Scientist: The target is a DUF3168 domain-containing protein, numbered sequentially from 1: MIRLEVIKNALLGISSNVYHYAAPPNQTPPYIVWGEDGAHDFVAGNKHMEQAYQGTLDLYTTQENDPLMTSIPNALNDTEVAWYLNSVQYEEDTKLIHYEWVFEV
The starting design, a nanobody also numbered straight along its chain, is the incumbent: QVQLVESGGGLVQAGGSLRLSCAASGNIGSYNIWGWYRQTPGSQRELVATILINSRYGAGNTNYVDSVKGRFTISGDNAKNTVYLQMSSLKPEDTAVYYCNLISQDLASNNADQYWGQGTQVTVSS

The predicted pose of the binder on its target:
Amino acid sequence: MIRLEVIKNALLGISSNVYHYAAPPNQTPPYIVWGEDGAHDFVAGNKHMEQAYQGTLDLYTTQENDPLMTSIPNALNDTEVAWYLNSVQYEEDTKLIHYEWVFEV
Amino acid sequence: QVQLVESGGGLVQAGGSLRLSCAASGNIGSYNIWGWYRQTPGSQRELVATILINSRYGAGNTNYVDSVKGRFTISGDNAKNTVYLQMSSLKPEDTAVYYCNLISQDLASNNADQYWGQGTQVTVSS
Repeated sequence: MIRLEVIKNALLGISSNVYHYAAPPNQTPPYIVWGEDGAHDFVAGNKHMEQAYQGTLDLYTTQENDPLMTSIPNALNDTEVAWYLNSVQYEEDTKLIHYEWVFEV
Repeated sequence: QVQLVESGGGLVQAGGSLRLSCAASGNIGSYNIWGWYRQTPGSQRELVATILINSRYGAGNTNYVDSVKGRFTISGDNAKNTVYLQMSSLKPEDTAVYYCNLISQDLASNNADQYWGQGTQVTVSS
């Protein structure tokens, strides 16, 4: 999927700890997990329209000032991907701060 | 351009209550994540609570760290660009400097700006 490869490649440009759907057990923070909501086809007249994807991108970190909190949206801006930060929360089980962005390609 | 002003800190006996306020001056976006953090000397800032406030739909999801659930309540006033932290059943362990945080967004601009207040001291005596 060429459009999803854009997200993956942008994230790999700023971190090596980038995982699709799930991180390995005991992954050392900071790490990034991303995933899509699936593909949607449009049909206009007798031709298929370009597919669109929506998904989430999650940063898990021990520090509220982690540089990745800035680097992630900057990387997405370079790719023309629409995004917004959807939540900031503390994950009690892992003792990590969790930032969640929503994106659309 | 946005400045956050915290107020409402002070000295209180254990079991008491305080209400913190944080007001934003200047223009903020329409899709905002507000947070309260706290810090003791020698430690990193700790997230306490967050609230999502959408200018069209009002307050949305709240999140709390376990140590304050049931005792602290985060809330907001859209018209005043202000969030509150109602703290009840205070314990000496809640003693810290409390900081207001705002992540301010306009969904159309693909942009988010982060702001911090200068902090307000909360001291809970036993």
Every structure and binding effect we discuss is a computer prediction; none has been measured in a laboratory. What does Thr50→Tyr, in CDR2, do to the interaction with the target?

Colleague: It's predicted to loosen it, so the starting design stays the incumbent. Thr50's side chain hydrogen-bonds to the backbone of the target's Val88 and rests against that residue. The model can't place Tyr50 reliably, so its new contacts are unknown. My inference is that tyrosine is too bulky for a spot that suits small threonine.

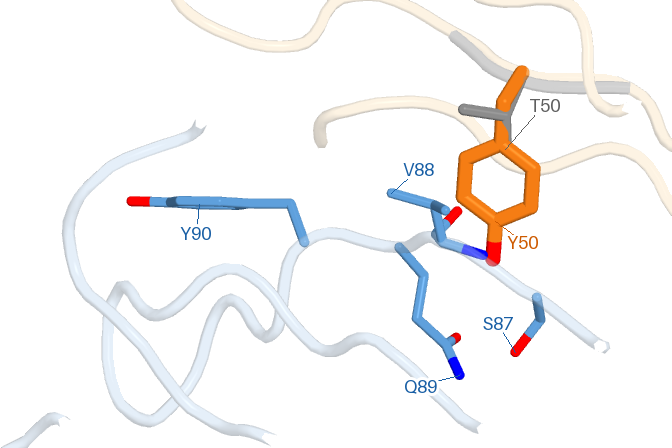
Thr50→Tyr laid onto the starting design's pose, near target Ser87, Val88, Gln89 and Tyr90, with the old side chain gray, the new one orange and the target's residues blue. Dashes in these pictures mark polar contacts in a single prediction; a bond that most other predictions lack is treated as absent in the text.

Scientist: What's the verdict on Tyr31→Phe + Ile103→Val, one change in CDR1 and one in CDR3?

Colleague: Unfavourable, with weaker binding predicted; the starting design remains in place. Tyr31 lies against the target's Tyr84 and hydrogen-bonds to Asn86, while Ile103 sits on Leu85. Neither replacement has a dependable modelled position. Phenylalanine lacks the hydroxyl and valine is smaller than isoleucine, so either change could plausibly cost something. The pair doesn't say which does.

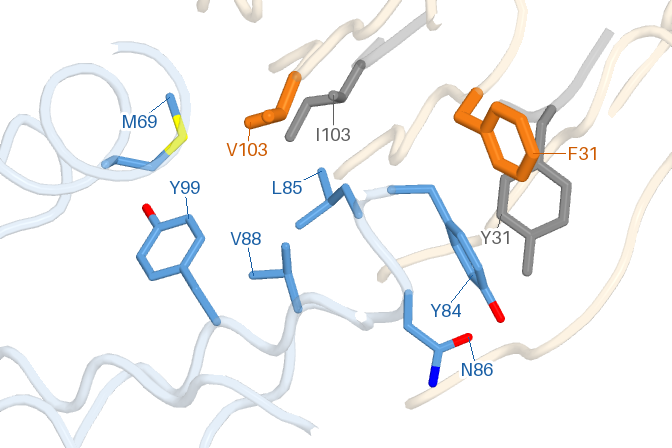
Tyr31→Phe and Ile103→Val, with target Tyr84, Leu85 and Asn86 among the residues drawn.

Scientist: How is binding affected by Leu52→Arg + Asn110→Asp, in CDR2 and CDR3?

Colleague: Negatively, by prediction, and the incumbent doesn't change. Leu52 only grazes the target's Asn86. Asn110 is much busier: it hydrogen-bonds to Asn77 through both backbone and side chain, its side chain also reaches the backbones of Val81 and Trp83, and it packs against Trp83. Where the new side chains go is unclear. A likely problem is the negative charge that aspartate brings to a place held by a neutral amide, but arginine arrives at the same time, so the blame can't be assigned.

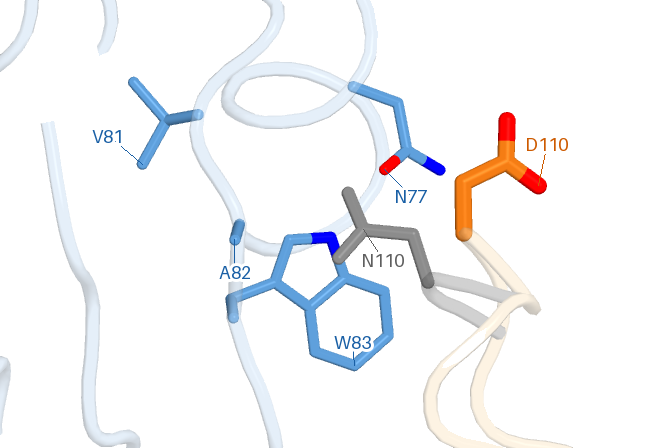
Asn110→Asp laid onto the earlier design's pose, near target Asn77, Val81, Ala82 and Trp83.

Scientist: In which direction does Ile103→Val + Asn110→Met, both in CDR3, shift affinity?

Colleague: Downward, most likely, so we keep the starting design. Ile103 gives up some of the bulk it sets against the target's Leu85, and Asn110 gives up the amide that bonds to Asn77 and to the backbones of Val81 and Trp83. Methionine can't replace those side-chain hydrogen bonds, which may be part of the cost. The model offers no reliable view of either new residue, and the two effects stay tangled.

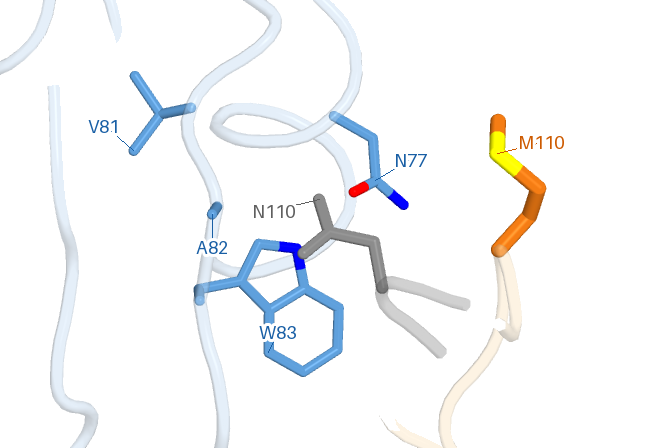
Asn110→Met laid onto the earlier design's pose, near target Asn77, Val81, Ala82 and Trp83.

Scientist: Is binding preserved, improved or reduced following Tyr31→Asn + Gln105→Asp, in CDR1 and CDR3?

Colleague: Reduced, according to the prediction; the incumbent holds. Tyr31 contacts the target's Tyr84 and Asn86. Gln105 packs on Tyr84 and Leu85, and its side chain hydrogen-bonds to Leu85's backbone. The replacements have no trustworthy placement. Asparagine removes an aromatic ring and aspartate puts a charge beside largely nonpolar neighbours. Either may hurt, and this mutant can't separate them.

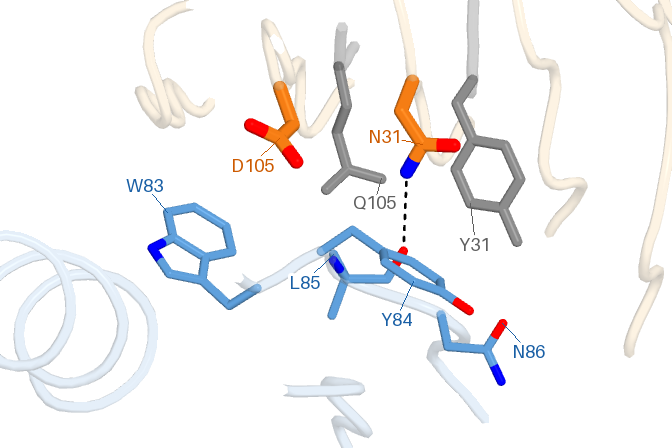
Tyr31→Asn and Gln105→Asp, near target Trp83, Tyr84, Leu85 and Asn86.

Scientist: Is the Ile33→Tyr + Asn110→Gly mutant, changed in CDR1 and CDR3, predicted to be a weaker binder than the incumbent, or a stronger one?

Colleague: Weaker, by prediction, and it isn't carried forward. Ile33 is a nonpolar contact for the target's Leu85, Ser87 and Val88. Tyrosine is larger and more polar, while glycine strips away the whole side chain that Asn110 uses on Asn77, Val81 and Trp83. Losing that side chain is a reasonable suspect, but the new arrangement is uncertain and tyrosine may share the blame.

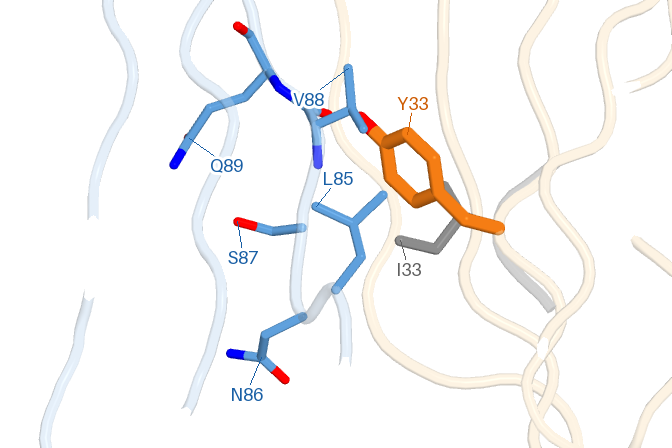
Ile33→Tyr laid onto the earlier design's pose, with target Leu85, Ser87 and Val88 among the residues drawn.

Scientist: What does Asn110→Phe + Ala112→Asp, again in CDR3, do to the interaction?

Colleague: The prediction is that it loosens; the starting design stands. Asn110 loses its amide, and Ala112, a small nonpolar contact on the target's Trp83, becomes negatively charged. I'd infer that a charge fits poorly against that tryptophan. Still, both residues change at once, and neither new side chain is positioned with any confidence.

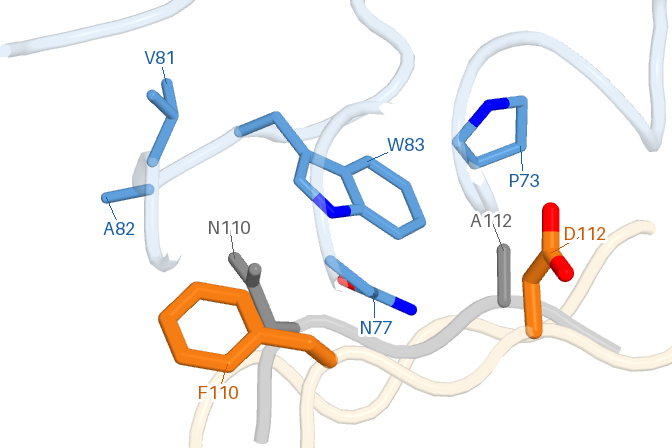
Asn110→Phe and Ala112→Asp, near target Pro73, Asn77, Val81, Ala82 and Trp83.

Scientist: What's the verdict on Leu52→Phe + Asn111→Asp, in CDR2 and CDR3?

Colleague: Unfavourable, with weaker binding expected, so no replacement of the incumbent. The contacts give little explanation: Leu52 just brushes the target's Asn86, and Asn111 just brushes Trp83. The replacements can't be located securely either. Phenylalanine's extra size and aspartate's charge are both possible causes, and nothing here distinguishes them.

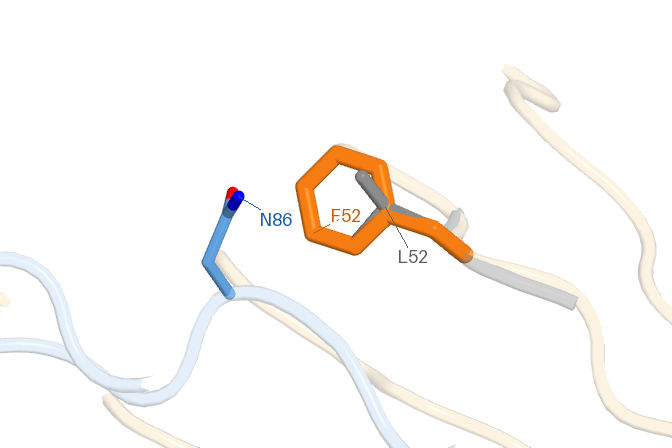
Leu52→Phe laid onto the earlier design's pose, near target Asn86.

Scientist: How is binding affected by Thr50→Asn + Asn110→Gln, in CDR2 and CDR3?

Colleague: Negatively, the model suggests, and the starting design is kept. Thr50 loses its place at the target's Val88, where it both packs and hydrogen-bonds to the backbone. Glutamine keeps asparagine's amide but on a longer side chain. With no dependable position for either residue, the cost can't be pinned on one of them.

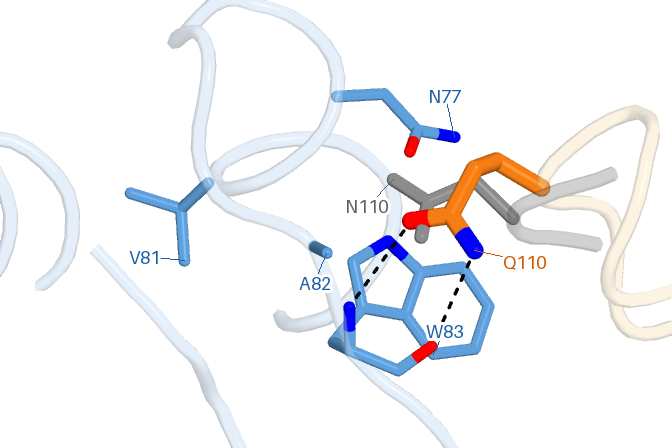
Asn110→Gln, near target Asn77, Val81, Ala82 and Trp83.

Scientist: In which direction does Asn110→Gln + Asn111→Thr, neighbours in CDR3, shift affinity?

Colleague: Upward, and by a large margin in the prediction. This mutant becomes the incumbent. Gln110 keeps the backbone hydrogen bond to the target's Asn77 and the side-chain bond to Trp83's backbone, and it now packs on Ala82 as well as Trp83. It drops its side-chain bonds to Asn77 and Val81, and Tyr31 loses its hydrogen bond to Asn86. Thr111 still only skims Trp83. The longer glutamine may gain from the added packing, but the two changes arrive together. Gln110 also appears in the previous mutant, which is predicted to be worse than the starting design, so it doesn't guarantee a gain.

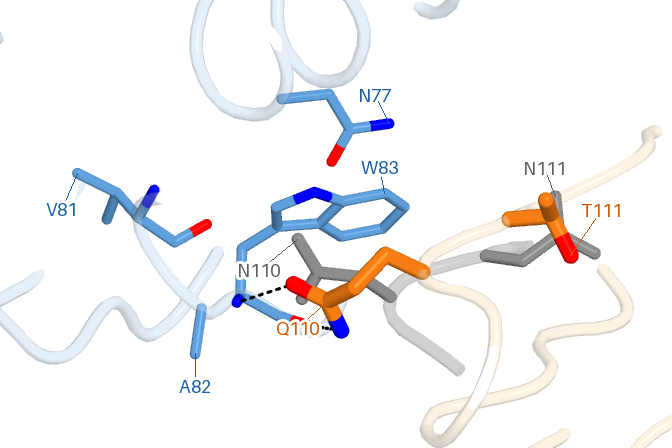
Asn110→Gln and Asn111→Thr, near target Asn77, Val81, Ala82 and Trp83.

Scientist: With that as the incumbent, is binding preserved, improved or reduced following Ala112→Ile in CDR3?

Colleague: Improved, by prediction, and it becomes the new incumbent. Ala112 touches only the target's Trp83; Ile112 covers Pro73, Trp83 and Leu85. Gln114 also comes to rest on Met69, though it gives up a hydrogen bond to Asn65, and Ile33 loses contact with Asn86. Since this is a single change, the predicted gain belongs to it. The probable reason is that a larger nonpolar side chain fills more of a mostly nonpolar patch.

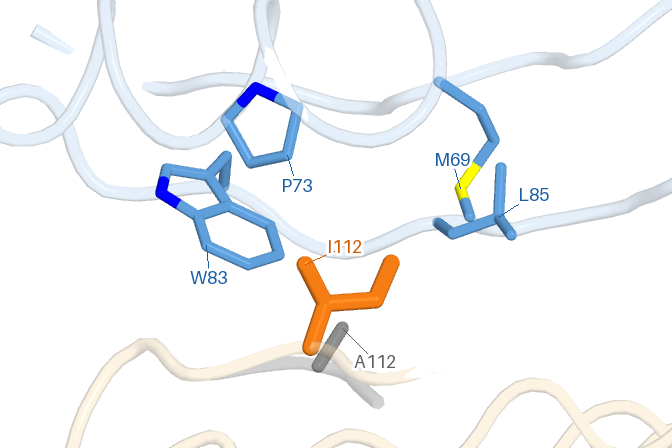
Ala112→Ile, near target Met69, Pro73, Trp83 and Leu85.

Scientist: Is the Tyr31→Arg + Leu52→Arg mutant, altered in CDR1 and CDR2, predicted to be a weaker binder than this incumbent, or a stronger one?

Colleague: Weaker, by prediction, so the Ile112 design stays. The contacts don't explain it. Arg31 still lies on the target's Tyr84, as Tyr31 does, and Arg52 even gains hydrogen bonds to Asn86's side chain and backbone. Perhaps two added positive charges carry a cost that those bonds don't repay, but that is only a guess.

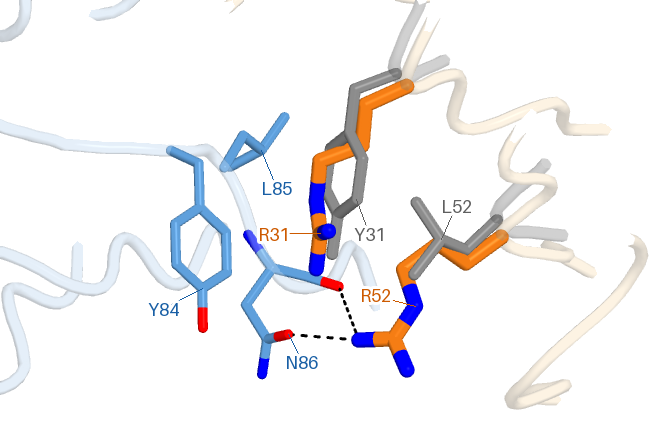
Tyr31→Arg and Leu52→Arg, near target Tyr84, Leu85 and Asn86.

Scientist: What does Tyr31→Val + Gln110→Phe, in CDR1 and CDR3, do to the interaction?

Colleague: Nothing notable; the interaction is predicted to hold, and the incumbent is retained. Val31 has no steady contact, so Tyr31's packing on the target's Tyr84 is gone. Phe110 keeps the backbone bond to Asn77 and the packing on Ala82 and Trp83, but loses the side-chain bond to Trp83's backbone. Elsewhere, Leu47 reaches Gln89, while Gln114 and Trp116 pick up Asn65. These gains may offset the losses.

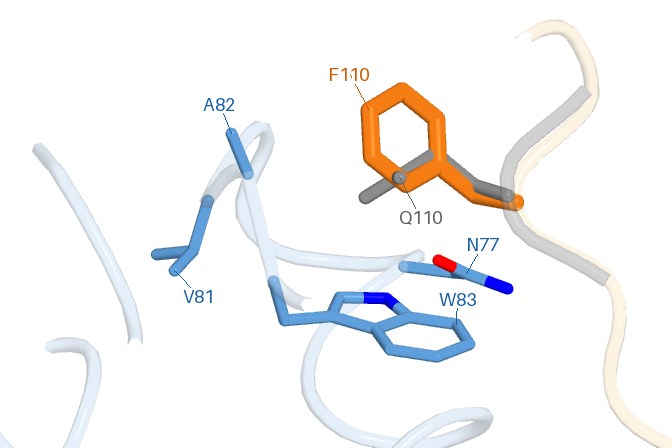
Gln110→Phe, near target Asn77, Val81, Ala82 and Trp83.

Scientist: What's the verdict on Thr50→Val in CDR2?

Colleague: Unfavourable, with weaker binding predicted; Thr50 stays. This is an informative swap, because valine is close to threonine in size but has no hydroxyl. Val50 still packs on the target's Val88 but loses the hydrogen bond to its backbone, and that is the likeliest cost. Leu47 gains contacts with Gln89 and Tyr90, and Gln44 loses a hydrogen bond to Thr62's backbone.

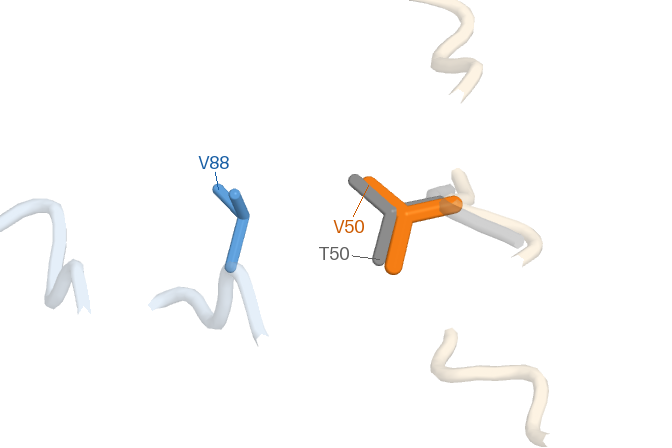
Thr50→Val, near target Val88.

Scientist: How is binding affected by Ile112→Leu in CDR3?

Colleague: It isn't, really, as far as the model can tell, so the incumbent keeps Ile112. Leu112 still covers the target's Trp83 and Leu85 but leaves Pro73, and Gln114 comes off Met69. Leucine is equally nonpolar and much the same size, which probably explains the tie. Notice that Leu47 and Gln44 shift here just as they do with Val50, yet predicted binding holds. Those shifts alone therefore don't seem to account for Val50's loss.

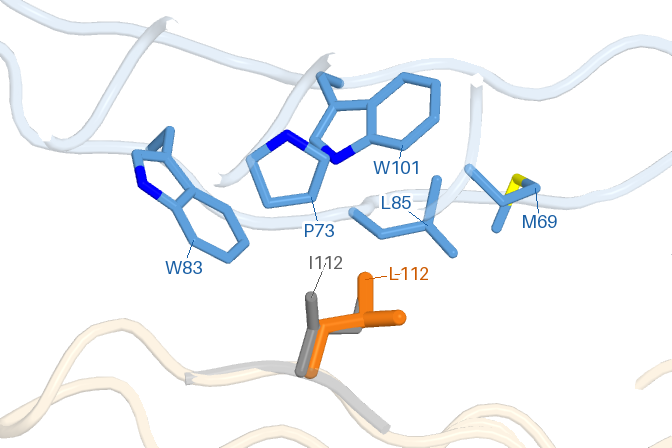
Ile112→Leu, with target Pro73, Trp83 and Leu85 among the residues drawn.

Scientist: In which direction does Thr50→His + Thr111→Ile, in CDR2 and CDR3, shift affinity?

Colleague: Downward, and steeply, in the prediction; the incumbent is unchanged. Thr50's packing and hydrogen bond at the target's Val88 are put at risk by a bulkier ring, while Thr111 has only a glancing contact with Trp83 to lose. That makes His50 the stronger suspect. Even so, neither new residue is placed reliably, and Ile111 isn't tested by itself.

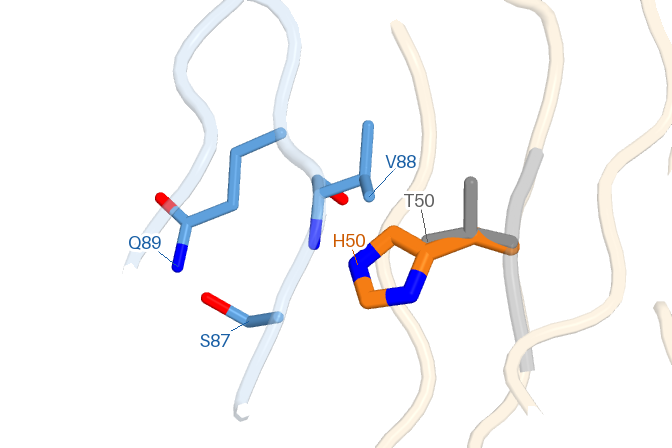
Thr50→His, near target Ser87, Val88 and Gln89.

Scientist: Is binding preserved, improved or reduced following Leu52→Tyr in CDR2?

Colleague: Reduced, by prediction, so Leu52 stays. The contacts don't show why. Tyr52 lightly touches the target's Leu85 as well as Asn86, slightly more than Leu52 does. Leu47 and Gln44 make the same shifts seen with Leu112, where predicted binding holds, so they aren't a convincing cause either.

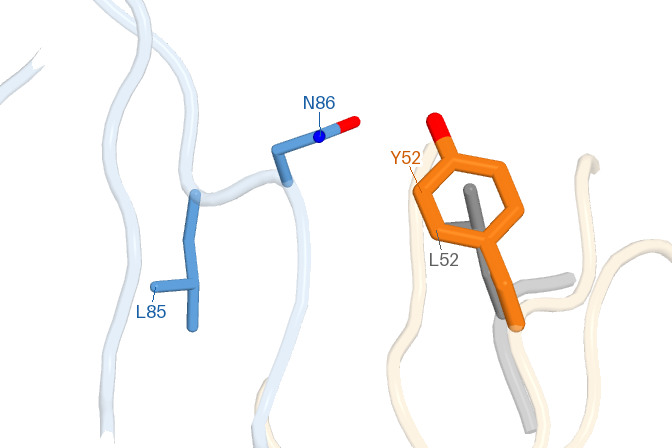
Leu52→Tyr, near target Leu85 and Asn86.

Scientist: Which design is the overall best, then?

Colleague: The one carrying Asn110→Gln, Asn111→Thr and Ala112→Ile. It is predicted to bind far better than the starting design, though the model is only moderately confident in its interface. Its sequence: QVQLVESGGGLVQAGGSLRLSCAASGNIGSYNIWGWYRQTPGSQRELVATILINSRYGAGNTNYVDSVKGRFTISGDNAKNTVYLQMSSLKPEDTAVYYCNLISQDLASQTIDQYWGQGTQVTVSS

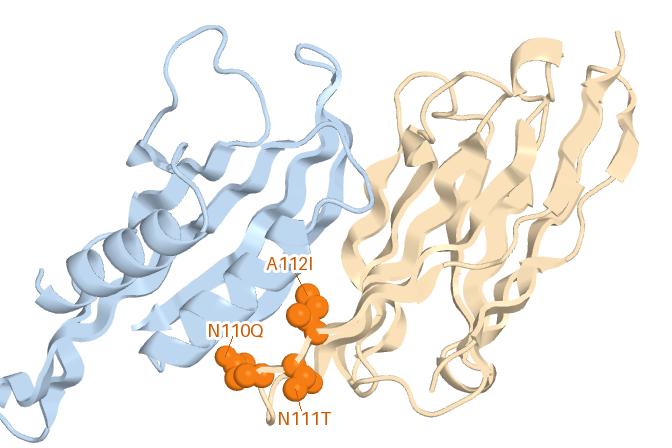
The whole final complex, with the target pale blue, the binder pale orange and the side chains that differ from the start shown as orange spheres.

Scientist: What does this target want from a binder?

Colleague: The predictions favor a binder that lies along the target's strand from Ala82 to Tyr90, matching its nonpolar side chains and bonding to its exposed backbone.

At position 50, keep threonine: small, with a hydroxyl for Val88's backbone. All four replacements are predicted to be worse, and tyrosine and valine are so on their own.

At 112, choose a sizeable nonpolar side chain. Isoleucine beats alanine in the predictions, and leucine matches isoleucine. Avoid aspartate there, though it is tested only alongside Phe110.

At 110, glutamine serves well beside Thr111, and phenylalanine holds level when paired with Val31. Aspartate, methionine and glycine appear only in pairs predicted to be worse, so the case against them is suggestive.

At 52, keep leucine. Tyrosine is predicted to be worse alone, and phenylalanine and arginine sit in pairs with the same predicted outcome, although the contacts don't say why.

Keep Ile33 and Ile103 as nonpolar contacts around Leu85, and Gln105 for its bond to Leu85's backbone; their replacements are tested only in pairs predicted to be worse. Tyr31 looks more negotiable, since valine is tolerated in one pair.

In short, favor nonpolar bulk near Pro73, Trp83 and Leu85, protect the hydrogen bond at Val88, and be wary of adding charge in the CDRs. Don't judge a change by its contact list alone: Arg52 gains hydrogen bonds in a mutant that is still predicted to bind less well.